The binder, an antibody Fv, covers a patch of helices, strands and connecting loops on the KH type-2 domain of the GTPase Era from Xanthomonas oryzae pv. oryzae. This surface mixes lysines and arginines with acidic and hydrophobic side chains.

Target sequence: VREQLMRQLGEELPYATTVEIERFAEDGALLRIGAVIWVEREGQKAIVIGKGGTRLKEIGGKARLQMERLFGAKVFLETWVRVRE

Starting design: VH: QVQLLESGGKLVKPGGSLRLSCAASGFTFSRYPMIWIRQAPGKGLEWISYIDDDGSITIYADSLMGRFTISRDNAKNSLYLQMNSLRTEDTAVYYCARPGGGGDWGGSILAPLDHWGQGTLVTVSS VL: DIVMTQSPLSLPVTPGEPASISCRSSQSLEDDYDQDYLEWYLQKPGQSPQLLIYLLDIRFSGVPDRFSGSGSGTDFTLKISRVEAEDAGVYYCMQNLILPRTFGGGTKVEIK

Folding the sequences together gives this model.
Amino acid sequence: VREQLMRQLGEELPYATTVEIERFAEDGALLRIGAVIWVEREGQKAIVIGKGGTRLKEIGGKARLQMERLFGAKVFLETWVRVRE
Amino acid sequence: QVQLLESGGKLVKPGGSLRLSCAASGFTFSRYPMIWIRQAPGKGLEWISYIDDDGSITIYADSLMGRFTISRDNAKNSLYLQMNSLRTEDTAVYYCARPGGGGDWGGSILAPLDHWGQGTLVTVSS
Amino acid sequence: DIVMTQSPLSLPVTPGEPASISCRSSQSLEDDYDQDYLEWYLQKPGQSPQLLIYLLDIRFSGVPDRFSGSGSGTDFTLKISRVEAEDAGVYYCMQNLILPRTFGGGTKVEIK
């Protein structure tokens, strides 16, 4: 399950990045999923997030919908982008 | 427990400058982007600025006309707003807010504002 | 910018009665993936705002289930099934679809 979620998020990213699922928990009928998108350089972080967060919203929205289909439940997907050491 | 505490609000004359601070505690500040929001007396809420978790991305409302600068110091768990060329219409209570989903899991530009500070009043008047 | 319009501006309510607050956006708040990015905040007298509901209809932790959000596209509603004295304050909707994030003008709920 974790590997499938990481693959789905990775498919939406513009280059080779690492995705880690750091939270997966039920909160009533809601699934709360937290994901970290690791990039290698600061410039890549800006590209993944996009102007005003629009790119990250698109990546997250598509991934969330796929997760909802997979689990049959409403999903709150939190994503953040970090620069790898 | 998450706490956000703004400070630095005071009376300043038009054209002046002022720096606001927001002290954070009770969560991993460096994993959260931060937002400034203001509320003019008797008025509604206005989003004004965003800074991401490491400070590398900043975004401003166009209405600020480049007069404000958001910054953060993760070593001091502090968020700042430098305000220059102040105008009477900048008179407001200024809040810092944390975009997150509750708890201490980290936040994102997409998250709701799950915690707000108490606000600090800035008055711009001759 | 997305303009958020709330009605009514003031809403006196008898304790125990329902309340309904309307919020309308100048453009759809639905993304390409069927999610409406609407949030509701309450500012009690003398306090800073607090989050009630996000993603249209998800109650934030600790928010009583008498609060519910609904709507779609450009028309949204916050309902309080049985108003209590502690619910007094100004309610704001906010869109979180695009920057700048924008708030409605507020609806003042008064307990009579």

All structures and outcomes here are computed predictions, untested by experiment. Binder residues are marked HC (heavy chain) or LC (light chain), unmarked residues belong to the target, and numbering is sequential along each chain. Each candidate is built on and compared with the reference, the best design so far.

## Candidate 1

What comes of HC Gly106Tyr with LC Leu97Glu? The glycine, in CDR-H3, grazes Glu78 and Trp80, while the leucine, in CDR-L3, makes a backbone hydrogen bond to Lys57.

Prediction: The candidate ranks about level, so the reference stays. The tyrosine hydrogen-bonds to Glu22 and lies against Val36 and Trp80, and the glutamate adds a salt bridge to Lys57. The extra contacts bring no net gain.

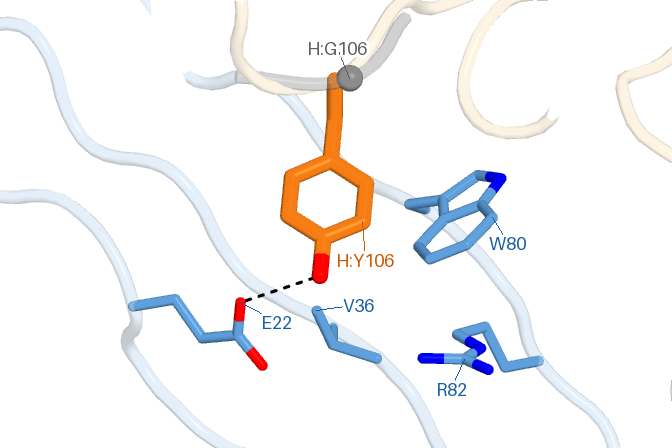
HC Gly106Tyr beside Glu22, Val36, Trp80 and Arg82, with the old residue gray, the new one orange and target residues blue. Here and below, any dashes link polar atoms that lie close in one sampled model; the text follows the consensus of the predictions, so the two can differ.

## Candidate 2

How do HC Asp52Ser, HC Gly101Asp and LC Asp31Ser fare together? HC Asp52, in CDR-H2, pairs with Lys45. The backbone of HC Gly101, in CDR-H3, bonds to Arg32 and Glu78, and LC Asp31, in CDR-L1, has no consistent partner.

Prediction: The calculation strongly disfavors them and finds no reliable binding position. Removing a salt bridge or placing an acid near Glu78 could be responsible.

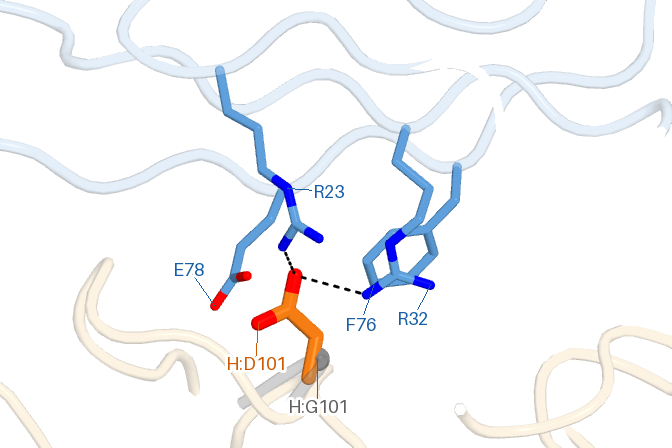
HC Gly101Asp with Arg23, Arg32, Phe76 and Glu78.

## Candidate 3

What does LC Leu97Phe do alone? The leucine holds Lys57 through a backbone hydrogen bond.

Prediction: It outperforms in silico and becomes the reference. Phenylalanine keeps that bond, while neighboring LC Asn96 loses its own to Lys57. The contacts do not explain the gain.

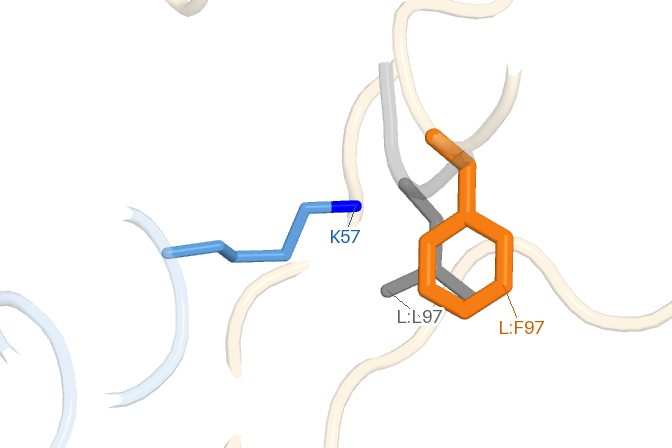
LC Leu97Phe next to Lys57.

## Candidate 4

What follows from HC Arg31Trp and HC Gly101Tyr? The arginine, in CDR-H1, rests against the like-charged Arg82, and the glycine's backbone now bonds only to Glu78.

Prediction: This is expected to be a much weaker binder. Tryptophan still meets Arg82, and tyrosine leans on Phe76 and Glu78, but the backbone bonds from HC position 101 to Glu78 and from HC Gly106 to Trp80 disappear. The added bulk may push CDR-H3 off the target's strands.

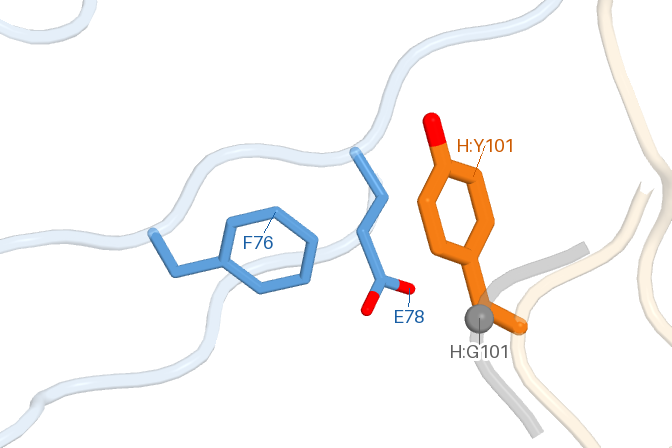
HC Gly101Tyr with Phe76 and Glu78.

## Candidate 5

What happens with HC Gly102Pro? This CDR-H3 glycine makes no lasting target contact.

Prediction: The candidate ranks far lower. Proline touches Arg32, but HC Gly101 loses its bond to Glu78, and LC Tyr33 leaves Glu58. Proline restricts backbone angles, so it probably prevents a loop shape that glycine allows.

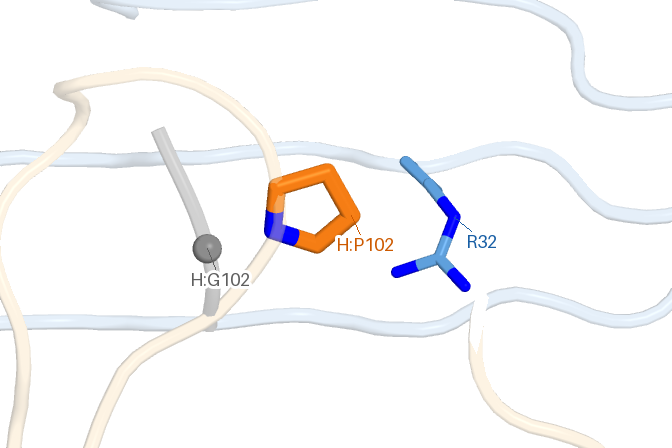
HC Gly102Pro near Arg32.

## Candidate 6

What is the effect of HC Leu110Val with LC Tyr33Asn? The CDR-H3 leucine sits against Gly53, Leu56 and Lys57. The CDR-L1 tyrosine lies along a helix, covering Glu58, Gly61, Lys62 and Leu65, with a backbone hydrogen bond to Arg64.

Prediction: The pair underperforms badly in silico. Valine reaches only Lys57, and asparagine gives up Glu58. Reduced coverage of the helix may be the cost, though neither mutation is tested alone.

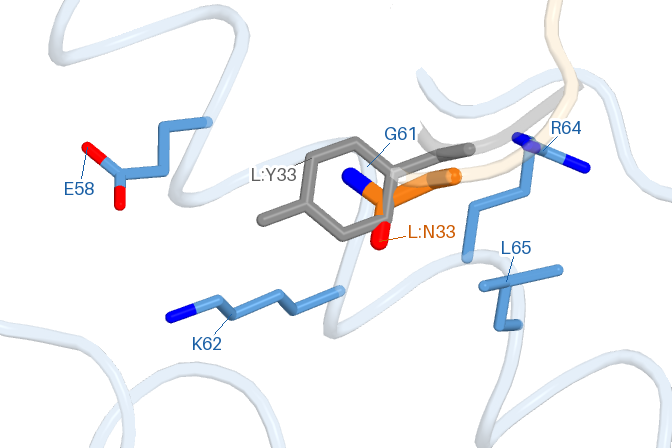
LC Tyr33Asn with Glu58, Gly61, Lys62, Arg64 and Leu65.

## Candidate 7

Where do LC Gln35Arg and LC Phe97Asp lead? The glutamine, in CDR-L1, rests on Arg64, and the phenylalanine has its backbone bond to Lys57.

Prediction: The design is heavily disfavored by the calculation. The new arginine brings positive charge against Arg64, and the aspartate only brushes Lys57. Repulsion may contribute, as may the loss of backbone bonds to Lys57, Arg64 and Trp80.

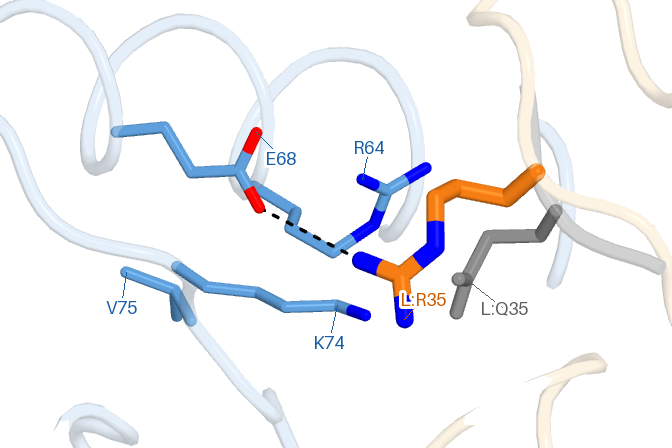
LC Gln35Arg with Arg64, Glu68, Lys74 and Val75.

## Candidate 8

How about LC Asp34Asn and LC Arg101Lys? The CDR-L1 aspartate just skims Arg64, and the CDR-L3 arginine just skims Gly52.

Prediction: A stronger binder is expected, and both mutations join the reference. Asparagine remains at the fringe of Arg64, and lysine has no regular partner. The contacts offer no clear reason for the improvement.

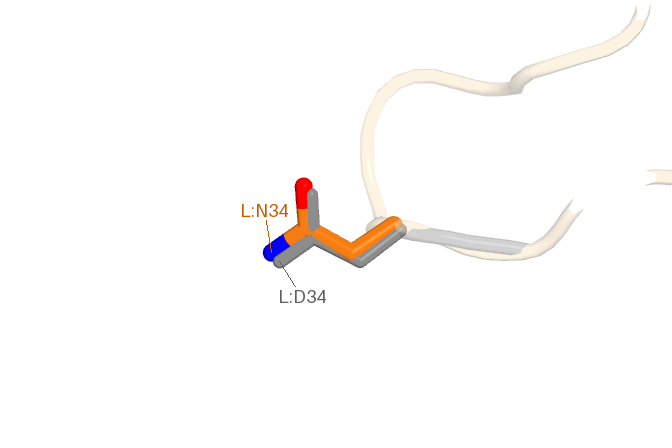
LC Asp34Asn, with no target residue near enough to draw.

## Candidate 9

What does LC Phe97Asp do by itself? The phenylalanine still bonds to Lys57 through its backbone.

Prediction: The ranking drops steeply. Aspartate keeps the bond and adds a salt bridge to Lys57, yet HC Trp105 and HC Gly106 lose their hold on Trp80 and Arg82. The short side chain may alter how the whole Fv sits. Charge alone is a doubtful explanation, since candidate 1 stays level with glutamate here.

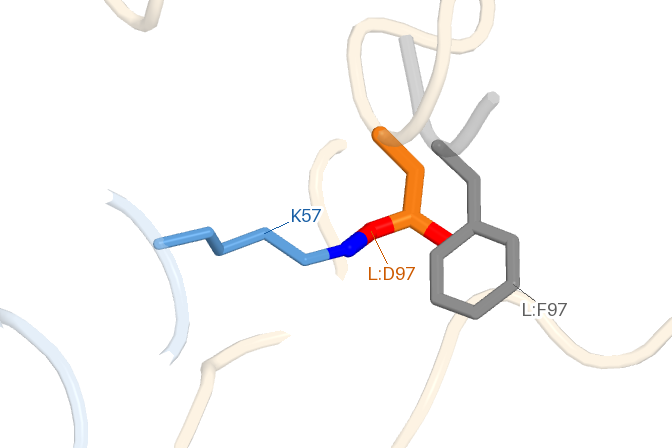
LC Phe97Asp beside Lys57.

## Candidate 10

What results from HC Asp52Asn? The aspartate forms a salt bridge with Lys45.

Prediction: Much weaker binding is expected. Asparagine hardly reaches Lys45, and HC Leu110 slips off Gly53. Because the two side chains are similar in size, the missing negative charge is the likely cause.

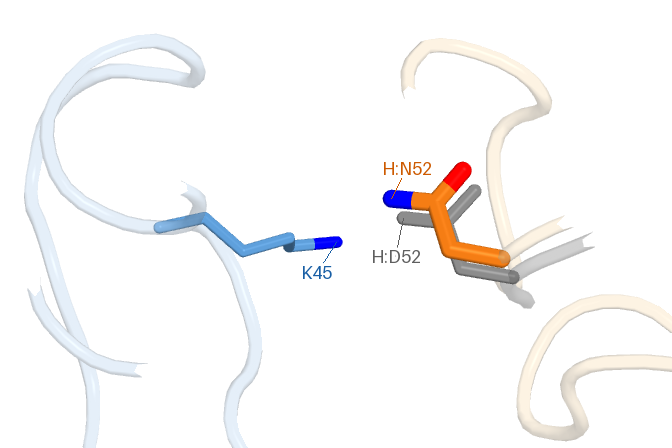
HC Asp52Asn beside Lys45.

## Candidate 11

What do HC Gly103Asp and HC Ser108Asn bring to CDR-H3? The glycine has no settled contact, and the serine lightly touches Leu56 and Thr79.

Prediction: The calculation has no real preference, and the reference stands. Aspartate pairs with Arg23 but also approaches Glu78, while asparagine meets Leu56 and bonds to the backbone of Thr79. Repulsion and lost contacts elsewhere, at Ala46 and Arg64, may offset these additions.

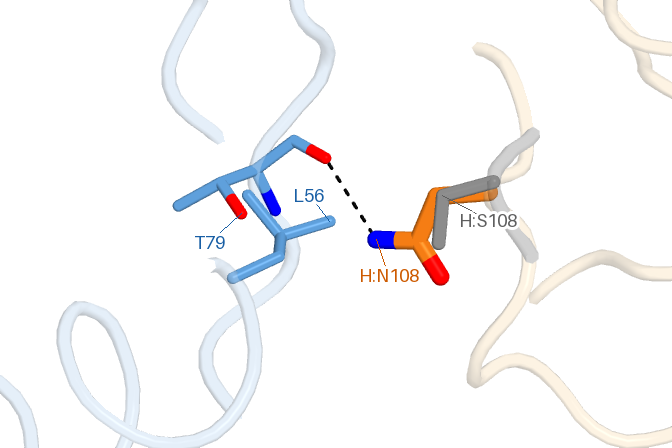
HC Ser108Asn with Leu56 and Thr79.

## Candidate 12

How does the combination of HC Asp52Glu, HC Leu110Asn and LC Tyr54Asn perform? The aspartate pairs with Lys45, and the leucine contacts Gly53, Leu56 and Lys57. The framework tyrosine hydrogen-bonds to Arg32 and rests on Phe76.

Prediction: It ranks higher, and all three mutations are carried forward. The longer glutamate keeps the salt bridge and also lies against Lys45. HC Asn110 bonds to the backbone of Gly53 while still touching Lys57, and LC Asn96 regains its bond to Lys57. These gains plausibly outweigh the retreat of LC Asn54, which only grazes Phe76.

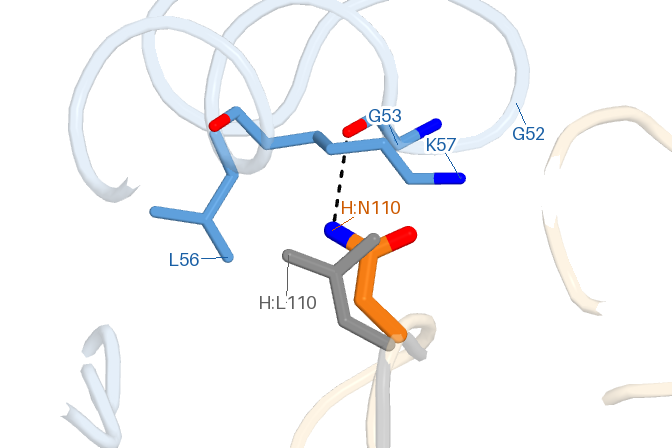
HC Leu110Asn with Gly52, Gly53, Leu56 and Lys57.

## Candidate 13

What comes of HC Asp54Gly, HC Gly101Asn and LC Tyr33Arg? The CDR-H2 aspartate pairs with Lys45 near the like-charged Glu42. The glycine's backbone bonds to Glu78, and the tyrosine covers the helix from Glu58 to Leu65.

Prediction: The trio underperforms in silico and is set aside. Glycine forfeits a salt bridge, asparagine touches Phe76 and hydrogen-bonds to Glu78, and arginine keeps the helix contacts except Glu58. A looser grip on Lys45 is one possible reason.

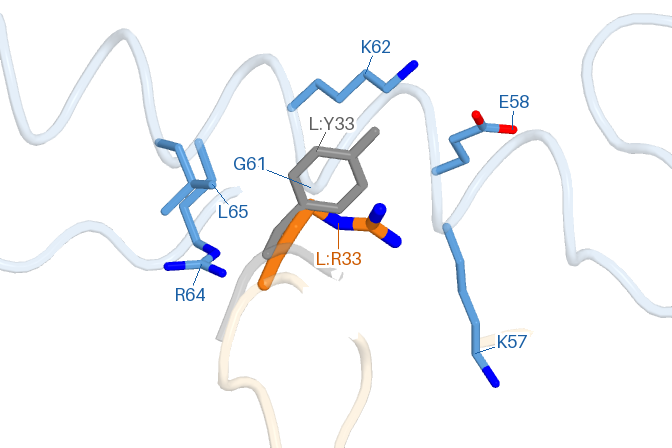
LC Tyr33Arg with Lys57, Glu58, Gly61, Lys62, Arg64 and Leu65.

## Candidate 14

What if HC Gly103Asp and HC Ser108Asn are joined by LC Tyr37Trp? The glycine lacks a partner, the serine skims Leu56 and Thr79, and the CDR-L1 tyrosine rests on Lys57.

Prediction: The ranking is essentially unchanged, as is the reference. The new contacts with Arg23, Leu56 and Thr79 resemble those in candidate 11, as does the approach to Glu78. Tryptophan also rests on Lys57, suggesting that either ring can serve.

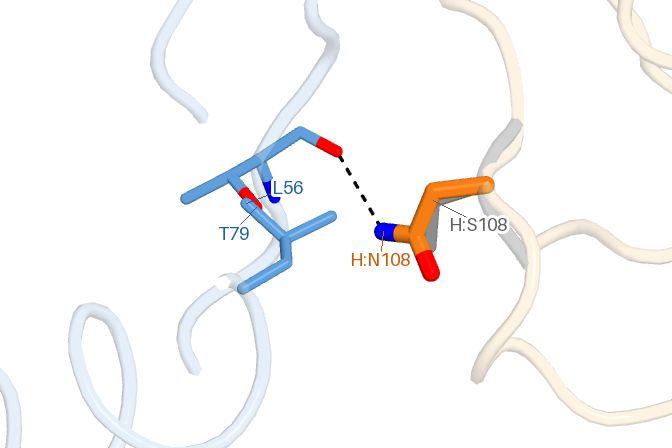
HC Ser108Asn alongside Leu56 and Thr79.

## Candidate 15

How does HC Gly102Pro fare with LC Tyr37Trp? The glycine has no regular contact, and the tyrosine lies against Lys57.

Prediction: The calculation disfavors the pair. Tryptophan stays on Lys57, and proline brushes Arg23. HC Gly101 again loses its bond to Glu78, which, together with candidate 5, points toward the proline.

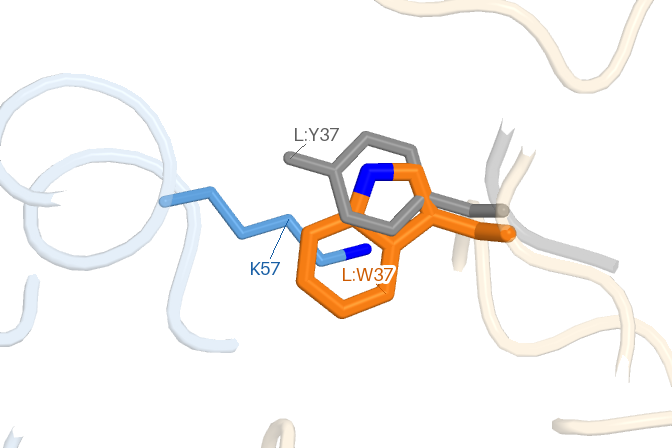
LC Tyr37Trp against Lys57.

## Candidate 16

What follows from HC Glu52Asp and HC Gly102Pro? The glutamate lies against Lys45 and pairs with its charge, while the glycine has no fixed partner.

Prediction: This ranks far below the reference. Both HC Asp52 and HC Asp54 lack salt bridges to Lys45, proline only skims Arg23 and Glu78, and the HC Gly101 bond disappears again. Two anchors seem to loosen at once.

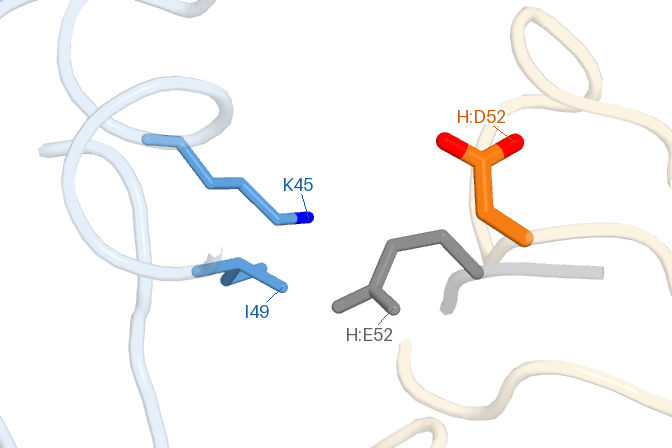
HC Glu52Asp with Lys45 and Ile49.

## Candidate 17

What do HC Glu52Asp, HC Gly103Asp and LC Lys101Arg do together? The glutamate holds Lys45, and neither the glycine nor the lysine consistently touches the target.

Prediction: The candidate is expected to be a weaker binder. HC Asp52 keeps the salt bridge but lies less snugly on Lys45, HC Asp103 pairs with Arg23, and LC Arg101 brings positive charge near Lys57. LC Ile58 also leaves Lys74 and Phe76. Since candidates 11 and 14 tolerate HC Asp103, the two reversions are the likelier causes.

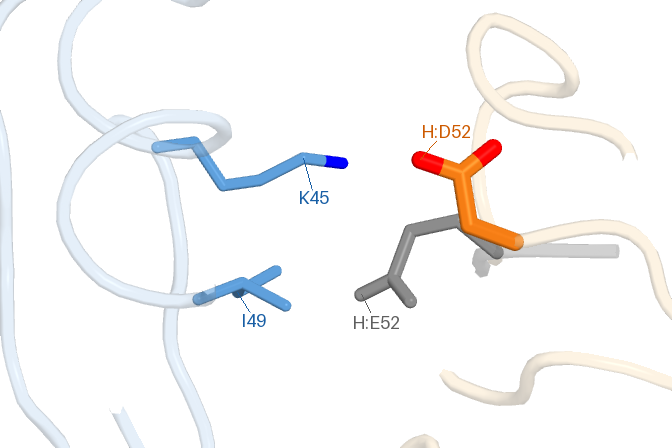
HC Glu52Asp near Lys45 and Ile49.

## What the predictions favor

The best design is candidate 12, which ranks far above the start and has a confidently modelled interface. It carries HC Asp52Glu, HC Leu110Asn, LC Asp34Asn, LC Tyr54Asn, LC Leu97Phe and LC Arg101Lys.

Final design: VH: QVQLLESGGKLVKPGGSLRLSCAASGFTFSRYPMIWIRQAPGKGLEWISYIEDDGSITIYADSLMGRFTISRDNAKNSLYLQMNSLRTEDTAVYYCARPGGGGDWGGSINAPLDHWGQGTLVTVSS VL: DIVMTQSPLSLPVTPGEPASISCRSSQSLEDDYNQDYLEWYLQKPGQSPQLLINLLDIRFSGVPDRFSGSGSGTDFTLKISRVEAEDAGVYYCMQNFILPKTFGGGTKVEIK

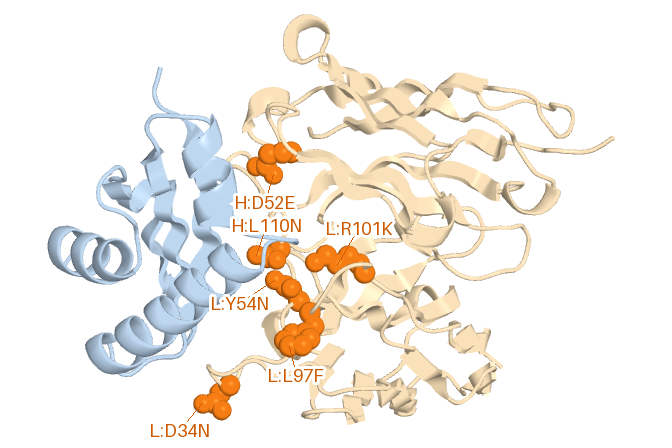
The whole final complex, with the target pale blue, the binder pale orange and side chains that differ from the start as orange spheres.

The predictions favor acids at HC positions 52 to 54 around Lys45. The evidence is clearest for the charge at HC 52, where glutamate appears in the best design. They also favor glycine at HC 101 and 102, which seems to let CDR-H3 make its backbone bonds to Glu78, Trp80 and Arg82.

Around Lys57, the favored design has phenylalanine at LC 97, an aromatic ring at LC 37 and asparagine at HC 110, bonded to Gly53. LC Tyr33 covers the adjoining helix, while LC Leu55, LC Asp57 and LC Ile58 meet Phe76 and Lys74.

The calculations argue against proline at HC 102, aspartate at LC 97 and a neutral residue at HC 52. On evidence from combined mutations only, they also discourage replacing HC Gly101 or LC Tyr33, or placing arginine near Arg64 or Lys57. A new salt bridge alone does not ensure a higher rank, particularly when existing backbone bonds are lost.